# A nanobody against a helical face of a DUF2293 protein

The chosen site on the DUF2293 domain-containing protein from Methylosinus posed a problem of mixed chemistry. Methionine, leucine and valine side chains lay beside a glutamate, a serine and lysines, so a binder had to cover a greasy surface without stranding polar groups away from water. All structures here were computed, and each verdict on binding was a prediction from the modelled interface rather than a measurement.

Target sequence: MADSTNLRSTDRSRFKIPQVLKHMRLHHPNCPSKHRGAIVARVAGRAWIEANIGKAVGITMDCYVRHTLTEYEGLLASGMNRDVARKMVKSKVDETIASWAPAPAS

Starting nanobody: QVQLVESGGGLVQAGGSLRLSCAASGFSIKYYVMAWYRQAPGKEREWVAAINSNGSDTKYADSVKGRFTISRDNAKNTVYLQMNSLKPEDTAVYYCYVITDEPYWGQGTQVTVSA

Folding the sequences together gives this model.
């Protein structure tokens, strides 16, 4: 019924897998299923402080895409500065996430 | 086969200019970050410059900022390094670098800057 174990804030919680999956399908429907599964698991696998589900998913997707779907880790391994490497792949991260949004209706 | 071939190195006097080219084959550079590194004798390889996949952002090591310019021509599948105001400390072998599914390095081109 009411969640008496979380009386302080609705923004401080763990998000359950079905809840995260529903959010992903609504806002990022074109995310490939293998990446969606990994992102959902990472969001649901930690407690979030001062983050709603949208923020938790956004942070997790950004980190996942950067580390998994770009050259970022390889650039670090080759000796590139971390902040430089992050900037070099930023447009690819943003474009990848944007490609998962619903197609425009017009 | 992924292959990177650098050219354009040589001997130049301090204050001079050189333009390095990196011709890529076996993949399309338009999808990847491209970078230049250099290695002087007895020193570790160091990063020099990088350009992101669509060319909208370039970054440089502090030691070359303002003197070197990285650029790309995706139609020619080639990356360039324009080196101006060269100093003896710029003497090194210059390497083109990409990581796709694996890291790839060119064989390098020697740049020697005489006083």
């Amino acid at each position: 019924m009411a969640d008496s174990t979380n009386l302080r804030s609705t923004d401080r919680s763990r998000f359950k897998i079905p809840q995260v999956l529903k959010h992903m399908r609504l806002h990022h429907p074109n995310c490939p299923s293998k990446h969606r599964g990994a992102i959902v698991a990472r969001v649901a696998g930690r407690a979030w402080i001062e983050a709603n589900i949208g923020k938790a998913v956004g942070i997790t997707m950004d980190c996942y895409v950067r580390h998994t779907l770009t050259e970022y880790e390889g650039l670090l391994a080759s000796g590139m500065n971390r902040d430089v490497a992050r900037k070099m792949v930023k447009s690819k991260v943003d474009e990848t996430i944007a490609s998962w949004a619903p197609a425009p209706a017009s | 086969q992924v292959q990177l071939v650098e050219s354009g190195g040589g001997l130049v006097q301090a204050g001079g200019s050189l333009r390095l080219s990196c011709a890529a084959s076996g993949f399309s550079i338009k999808y990847y970050v491209m970078a230049w590194y250099r290695q002087a004798p007895g020193k570790e390889r160091e990063w020099v410059a990088a350009i992101n996949s669509n060319g909208s952002d370039t970054k440089y090591a502090d030691s070359v900022k303002g003197r070197f310019t990285i650029s790309r021509d995706n139609a020619k599948n080639t990356v360039y390094l324009q080196m101006n105001s060269l100093k003896p400390e710029d003497t090194a072998v210059y390497y083109c670098y990409v990581i796709t599914d694996e890291p790839y390095w060119g064989q390098g081109t020697q740049v020697t800057v005489s006083a």

Residues were numbered sequentially along each chain, not by an antibody scheme. Every mutant was built from the best nanobody so far, the current lead, and compared with it. Substitutions were carried forward only when the lead changed.

In the starting model, the binder's CDR2 residues Ala50, Asn52, Asp57 and Lys59 gathered around target Met88. From the framework, Trp47 lay against target Met80 and Val84, and Tyr37 hydrogen-bonded to target Ser78.

## The loops around target Glu71 and Ser78

The first mutant changed Tyr97 to Val and Ile99 to Val in CDR3. Tyr97 had hydrogen-bonded to the backbone of target Gly74 and rested on Ser78, while Ile99 had touched target Glu71 and Gly74. Predicted binding was greatly reduced. No reliable pose emerged, so the loss could not be traced to either substitution.

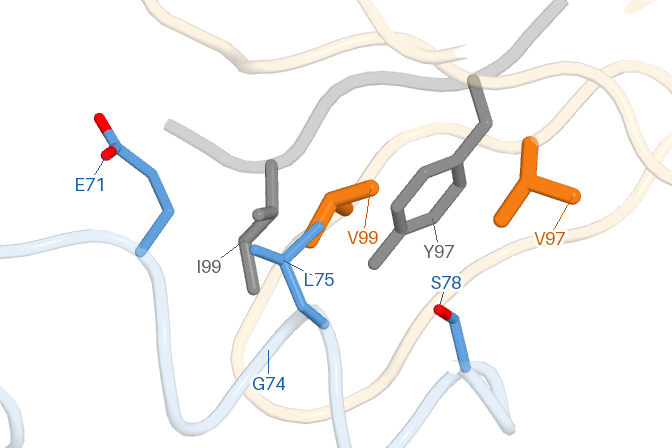
Ile99 to Val and Tyr97 to Val, with old side chains gray, new ones orange, and target Glu71, Gly74, Leu75 and Ser78 blue. Here and below, any dashes link polar atoms that lie close in one sampled model; some don't hold up in repeat predictions, and the text doesn't count them.

Val33 to Ala altered a CDR1 residue that packed against target Glu71, Leu75 and Met88 and made a backbone hydrogen bond to Glu71. The modelled interaction got much weaker. The binder's placement became uncertain, plausibly because valine's methyl groups had filled a hydrophobic space that alanine left empty.

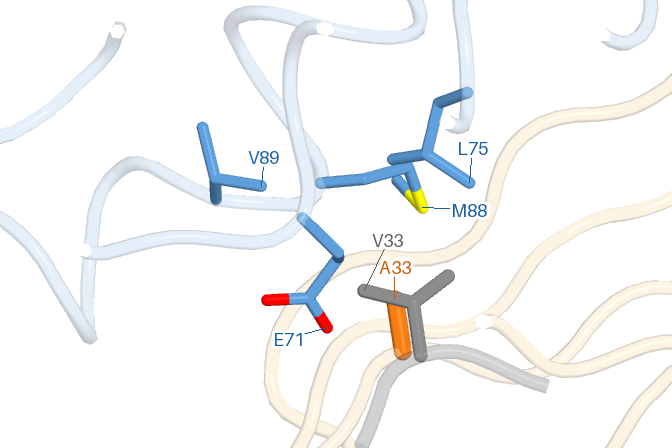
Val33 to Ala beside target Glu71, Leu75, Met88 and Val89.

Ser53 to Tyr, in CDR2, was paired with Ile99 to Val. The serine had no consistent partner, and the isoleucine lay on target Glu71 and Gly74. This mutant was predicted to bind better and became the current lead. Tyr53 hydrogen-bonded to target Glu71 and packed against Glu71, Val89 and Lys92. Val99 kept the isoleucine's contacts, and binder Tyr97 gained a hydrogen bond to target Ser78. The new tyrosine's reach offered a likely explanation, although neither substitution was tested alone.

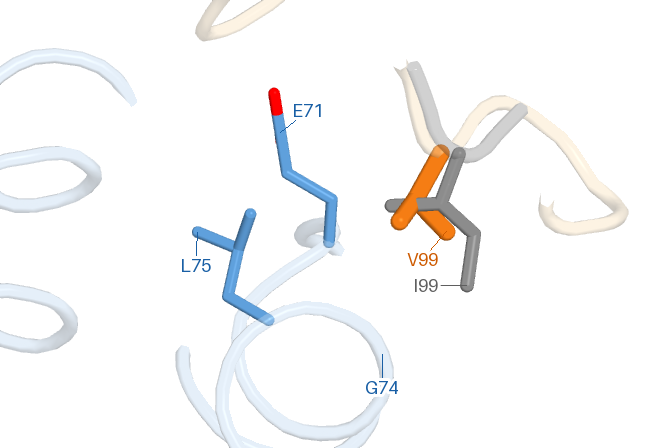
Ile99 to Val beside target Glu71, Gly74 and Leu75.

Val33 to Tyr and Tyr97 to Leu changed the residue lying among target Glu71, Leu75 and Met88 and the ring bonded to target Ser78. The modelled interface deteriorated sharply, leaving no dependable pose. Crowding at position 33 or loss of the flat ring at 97 could have been responsible.

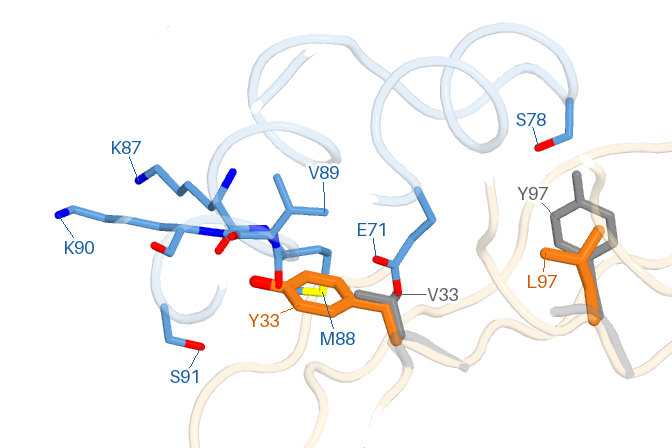
Val33 to Tyr and Tyr97 to Leu, overlaid on the earlier pose near target Glu71, Ser78, Met88 and Val89.

## CDR1 and CDR2 around target Met88

Another mutant combined Tyr32 to Glu with Lys59 to Trp. Tyr32 had only grazed target Glu71, whereas Lys59 had lain along target Val84, Lys87 and Met88. The pair was predicted to diminish binding greatly. The complex could not be modelled with confidence, but the new carboxylate may have repelled target Glu71, and a rigid indole may have fitted poorly in place of flexible lysine.

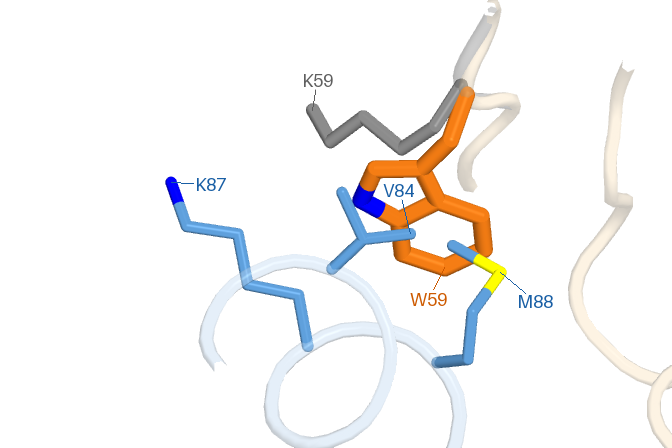
Lys59 to Trp, overlaid on the earlier pose near target Val84, Lys87 and Met88.

Tyr32 to Gly and Ala35 to Leu replaced residues in faint contact with target Glu71 and Met80, respectively. The mutant was predicted to bind far worse, and its pose was unresolved. Such marginal contacts did not explain the loss, though glycine might have loosened CDR1 or leucine overfilled a small space.

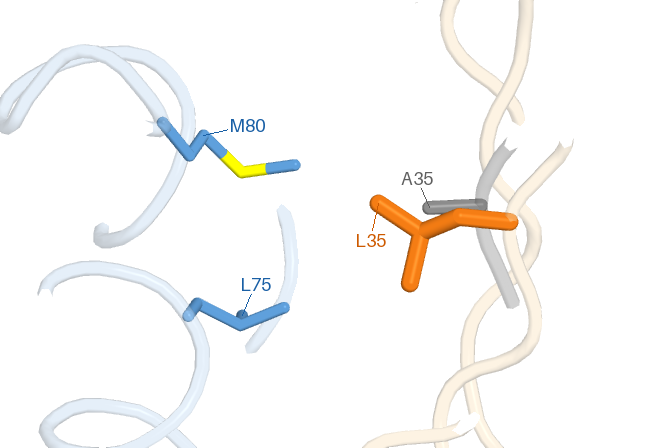
Ala35 to Leu beside target Leu75 and Met80.

Val33 to Ile came with Tyr53 to Pro. Both original residues had bonded to target Glu71, with the valine also touching target Leu75 and Met88, and the tyrosine target Val89 and Lys92. Predicted binding was sharply reduced. Ile33 kept the backbone bond and touched target Leu75, Met88 and Val89, but Pro53 found no lasting partner. Binder Tyr31 lost its bond to target Lys92, Tyr37 its bond to the target Ser78 backbone, and Asn52 its contact with target Met88. Either substitution might have shifted how the binder sat.

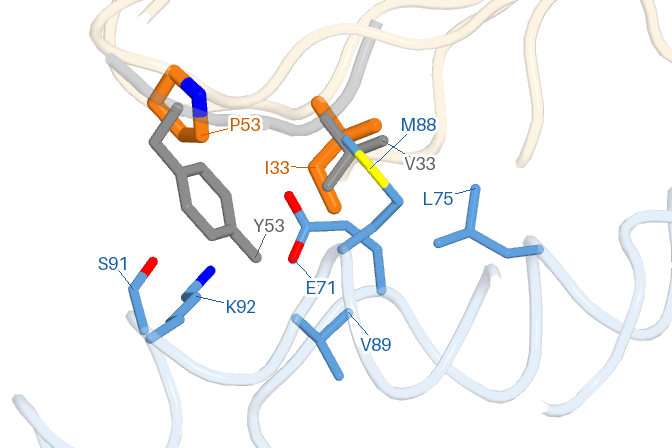
Val33 to Ile and Tyr53 to Pro among target Glu71, Leu75, Met88, Val89 and Lys92.

Ala50 to Asp and Tyr53 to Ile replaced a methyl group against target Met80 and Met88 and the ring spanning target Glu71, Val89 and Lys92. The modelled interaction became far weaker, with no trustworthy pose. Burying a charge between methionines was probably costly, and isoleucine had no hydroxyl to offer the glutamate.

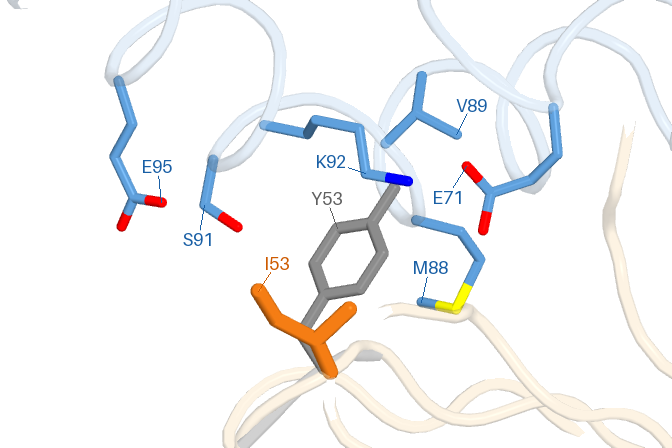
Tyr53 to Ile, overlaid on the earlier pose near target Glu71, Met88, Val89 and Lys92.

Val33 to Phe and Val99 to Phe placed rings where the first valine had met target Glu71, Leu75 and Met88, and the second target Glu71 and Gly74. Together they were predicted to diminish binding severely. No convincing complex formed in the model, suggesting too little room for one or both rings.

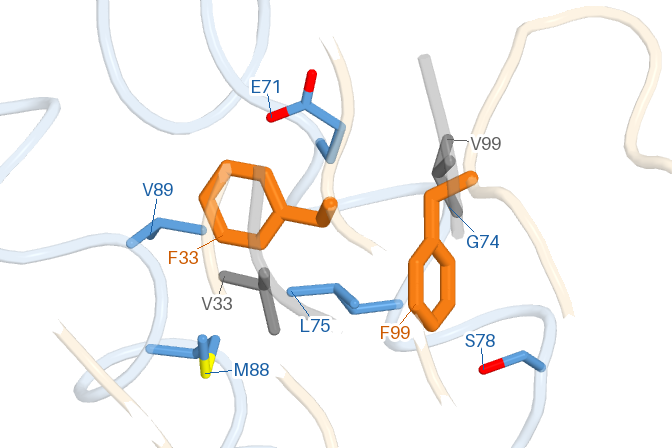
Val33 to Phe and Val99 to Phe among target Glu71, Gly74, Leu75 and Met88.

Tyr31 to Thr altered a residue with a backbone hydrogen bond to target Lys92, while Val33 to Ser altered the contact with target Glu71, Leu75 and Met88. The modelled interface deteriorated greatly. Thr31 kept its bond, but Ser33 exchanged the valine's contacts for a hydrogen bond to the target Met88 backbone. Binder Trp105 reached target Ser78, while Tyr97 lost its bond there and Tyr53 left target Lys92. The new polar contact apparently did not repay the lost packing, though the threonine may also have contributed.

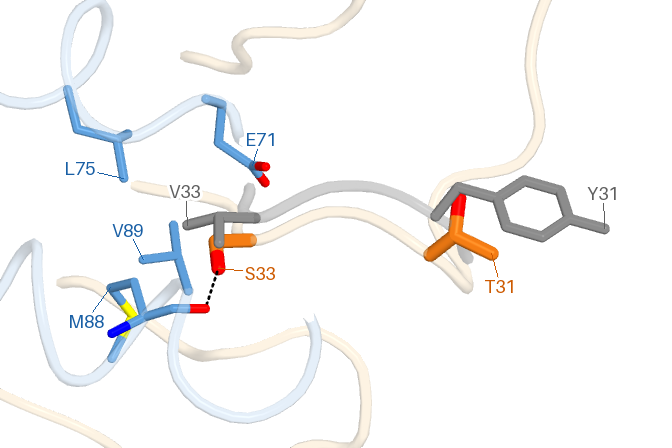
Val33 to Ser and Tyr31 to Thr with target Glu71, Leu75, Met88 and Val89.

Tyr32 to His and Tyr53 to Pro replaced one tyrosine that brushed target Glu71 and another that bonded to it and touched target Val89 and Lys92. This combination was predicted to bind much worse. His32 hydrogen-bonded to target Glu71, but Pro53 merely skimmed target Met88, and binder Tyr31 and Val33 lost their backbone bonds. Proline plausibly distorted the loop as well as removing the ring's contacts.

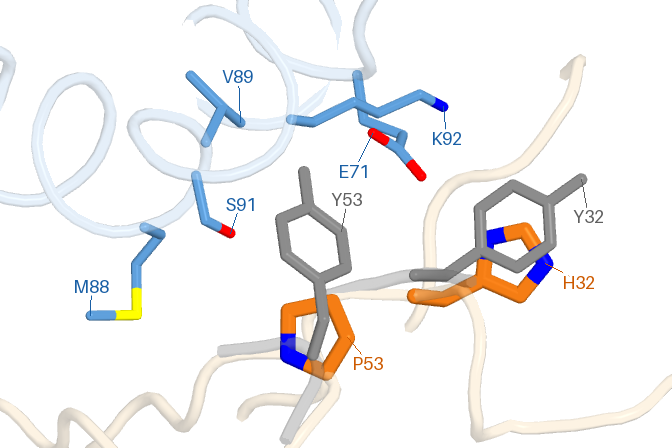
Tyr53 to Pro and Tyr32 to His with target Glu71, Met88, Val89 and Lys92.

## The rings facing target Ser78 and Glu71

Tyr97 to Phe removed the hydroxyl from a residue that both packed against and hydrogen-bonded to target Ser78. Predicted binding was improved, and this mutant became the current lead. Phe97 retained the packing without the bond. The hydroxyl had perhaps cost more to strip of water than its hydrogen bond returned.

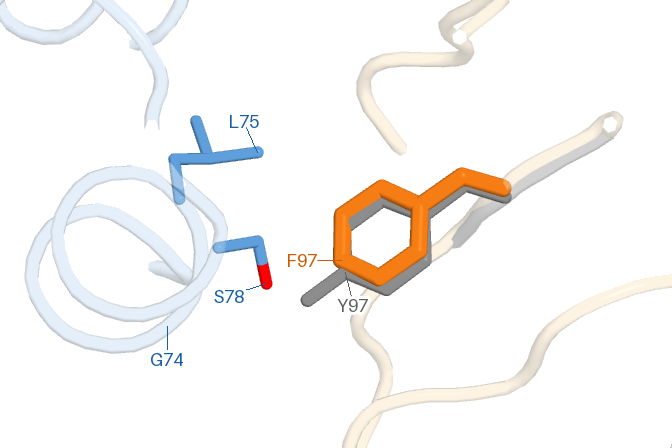
Tyr97 to Phe beside target Gly74, Leu75 and Ser78.

Tyr53 to Pro was then combined with Phe97 to Tyr, changing the ring on target Glu71, Val89 and Lys92 and the ring on target Ser78. The modelled interaction got far weaker. Tyr97 kept the packing and bonded to the target Gly74 backbone, while Pro53 scarcely reached target Met88. Undoing the previous gain probably explained part of the loss, and proline the remainder.

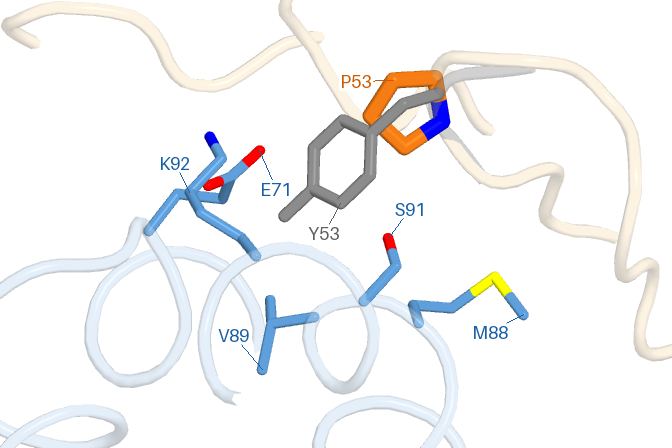
Tyr53 to Pro near target Glu71, Met88, Val89 and Lys92.

Tyr53 to Phe and Phe97 to Leu altered the same residues, one bonded to target Glu71 and the other resting on target Ser78. Predicted binding was greatly reduced. Phe53 only brushed target Ser91, Lys92 and Glu95, and Leu97 hardly met target Ser78, although Val99 gained contact with target Leu75. The hydroxyl at 53 may have held its ring in place, but its removal could not be separated from the loss of the ring at 97.

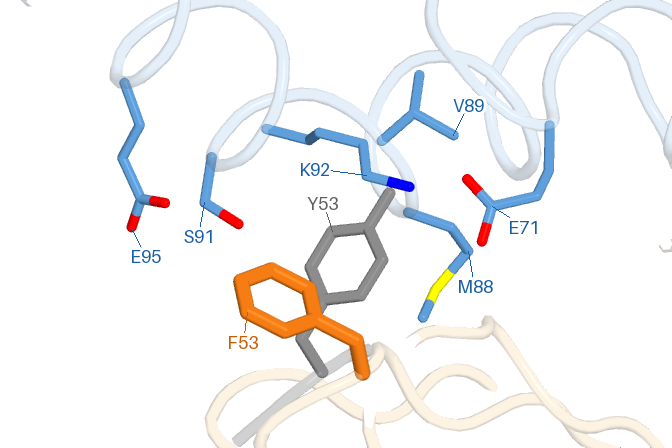
Tyr53 to Phe near target Glu71, Ser91, Lys92 and Glu95.

## The rim of the interface

Tyr32 to His and Glu102 to Arg changed a residue that grazed target Glu71 and a CDR3 residue without a stable partner. The pair was predicted to boost binding, and both passed into the current lead. His32 still only grazed the glutamate and Arg102 made no persistent contact, while binder Trp105 settled against target Ser78. Direct contacts at the substituted positions did not explain the gain, which may have reflected altered charge or loop shape.

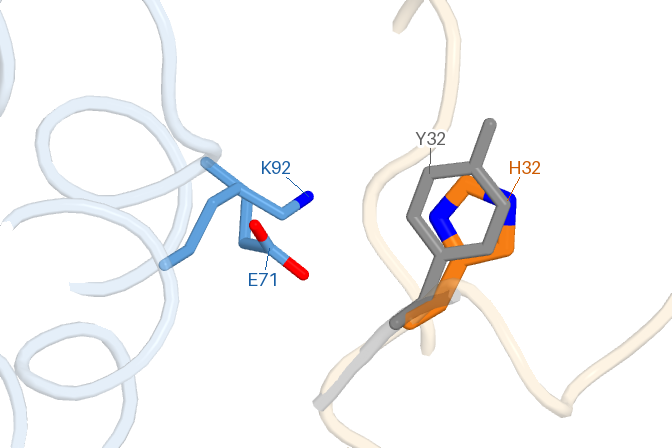
Tyr32 to His near target Glu71 and Lys92.

Asp57 to Val and Pro103 to Ser replaced a residue lying on target Met88 and one lightly touching target Ser78. Predicted binding was essentially unchanged, so the current lead stood. Val57 still touched target Met88, Ser103 brushed target Gly74, and binder Ala50 lost contact with target Met80. These positions seemed tolerant, unless opposing effects cancelled.

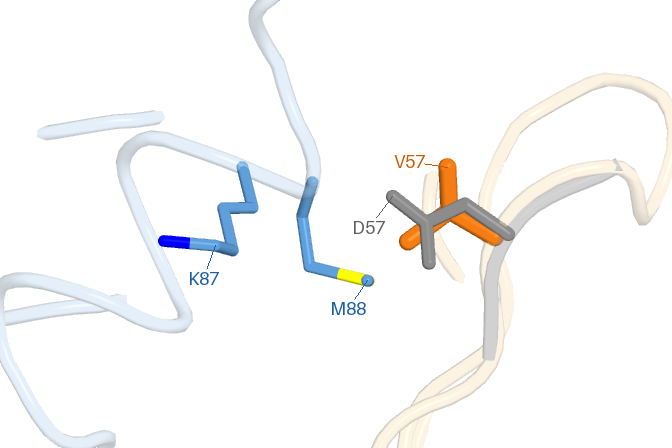
Asp57 to Val beside target Lys87 and Met88.

## The interface as a whole

The best design carried Tyr32 to His, Ser53 to Tyr, Tyr97 to Phe, Ile99 to Val and Glu102 to Arg. It was predicted to bind far better than the starting nanobody, and its interface was modelled with confidence.

Final sequence: QVQLVESGGGLVQAGGSLRLSCAASGFSIKYHVMAWYRQAPGKEREWVAAINYNGSDTKYADSVKGRFTISRDNAKNTVYLQMNSLKPEDTAVYYCFVVTDRPYWGQGTQVTVSA

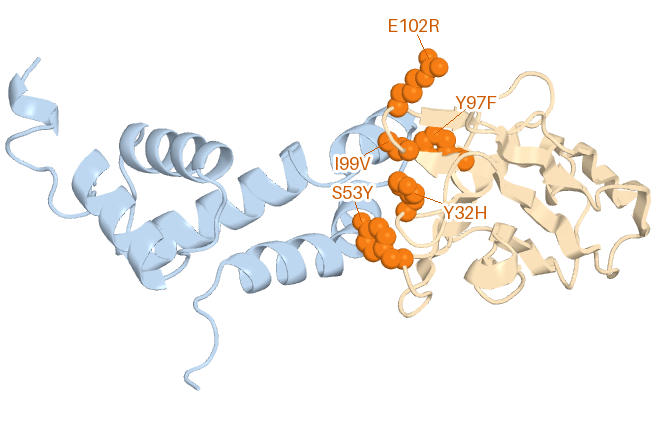
The final complex, with the target pale blue, the binder pale orange and side chains that differ from the start as orange spheres.

The predictions favored a close hydrophobic fit over target Leu75, Met80 and Met88, supplied by binder Val33, Trp47 and Ala50 and flanked by Lys59. Every mutant that replaced Val33 was predicted to bind far worse, although only alanine was tested alone. The models also favored tyrosine at binder position 53, able to bond to target Glu71 while lying against Lys92, and phenylalanine at 97 against target Ser78, which also bonded to binder Tyr37. A compact valine sufficed at 99, and His32 with Arg102 was favored as a pair.

On the evidence of paired substitutions, the predictions argued against rings at binder positions 33 and 99, proline at 53, aliphatic residues at 97, charge at 50, glycine or glutamate at 32, and extra bulk at 35 or 59. Throughout, they favored preserving the central packing and backbone hydrogen bonds over trading them for a new polar contact.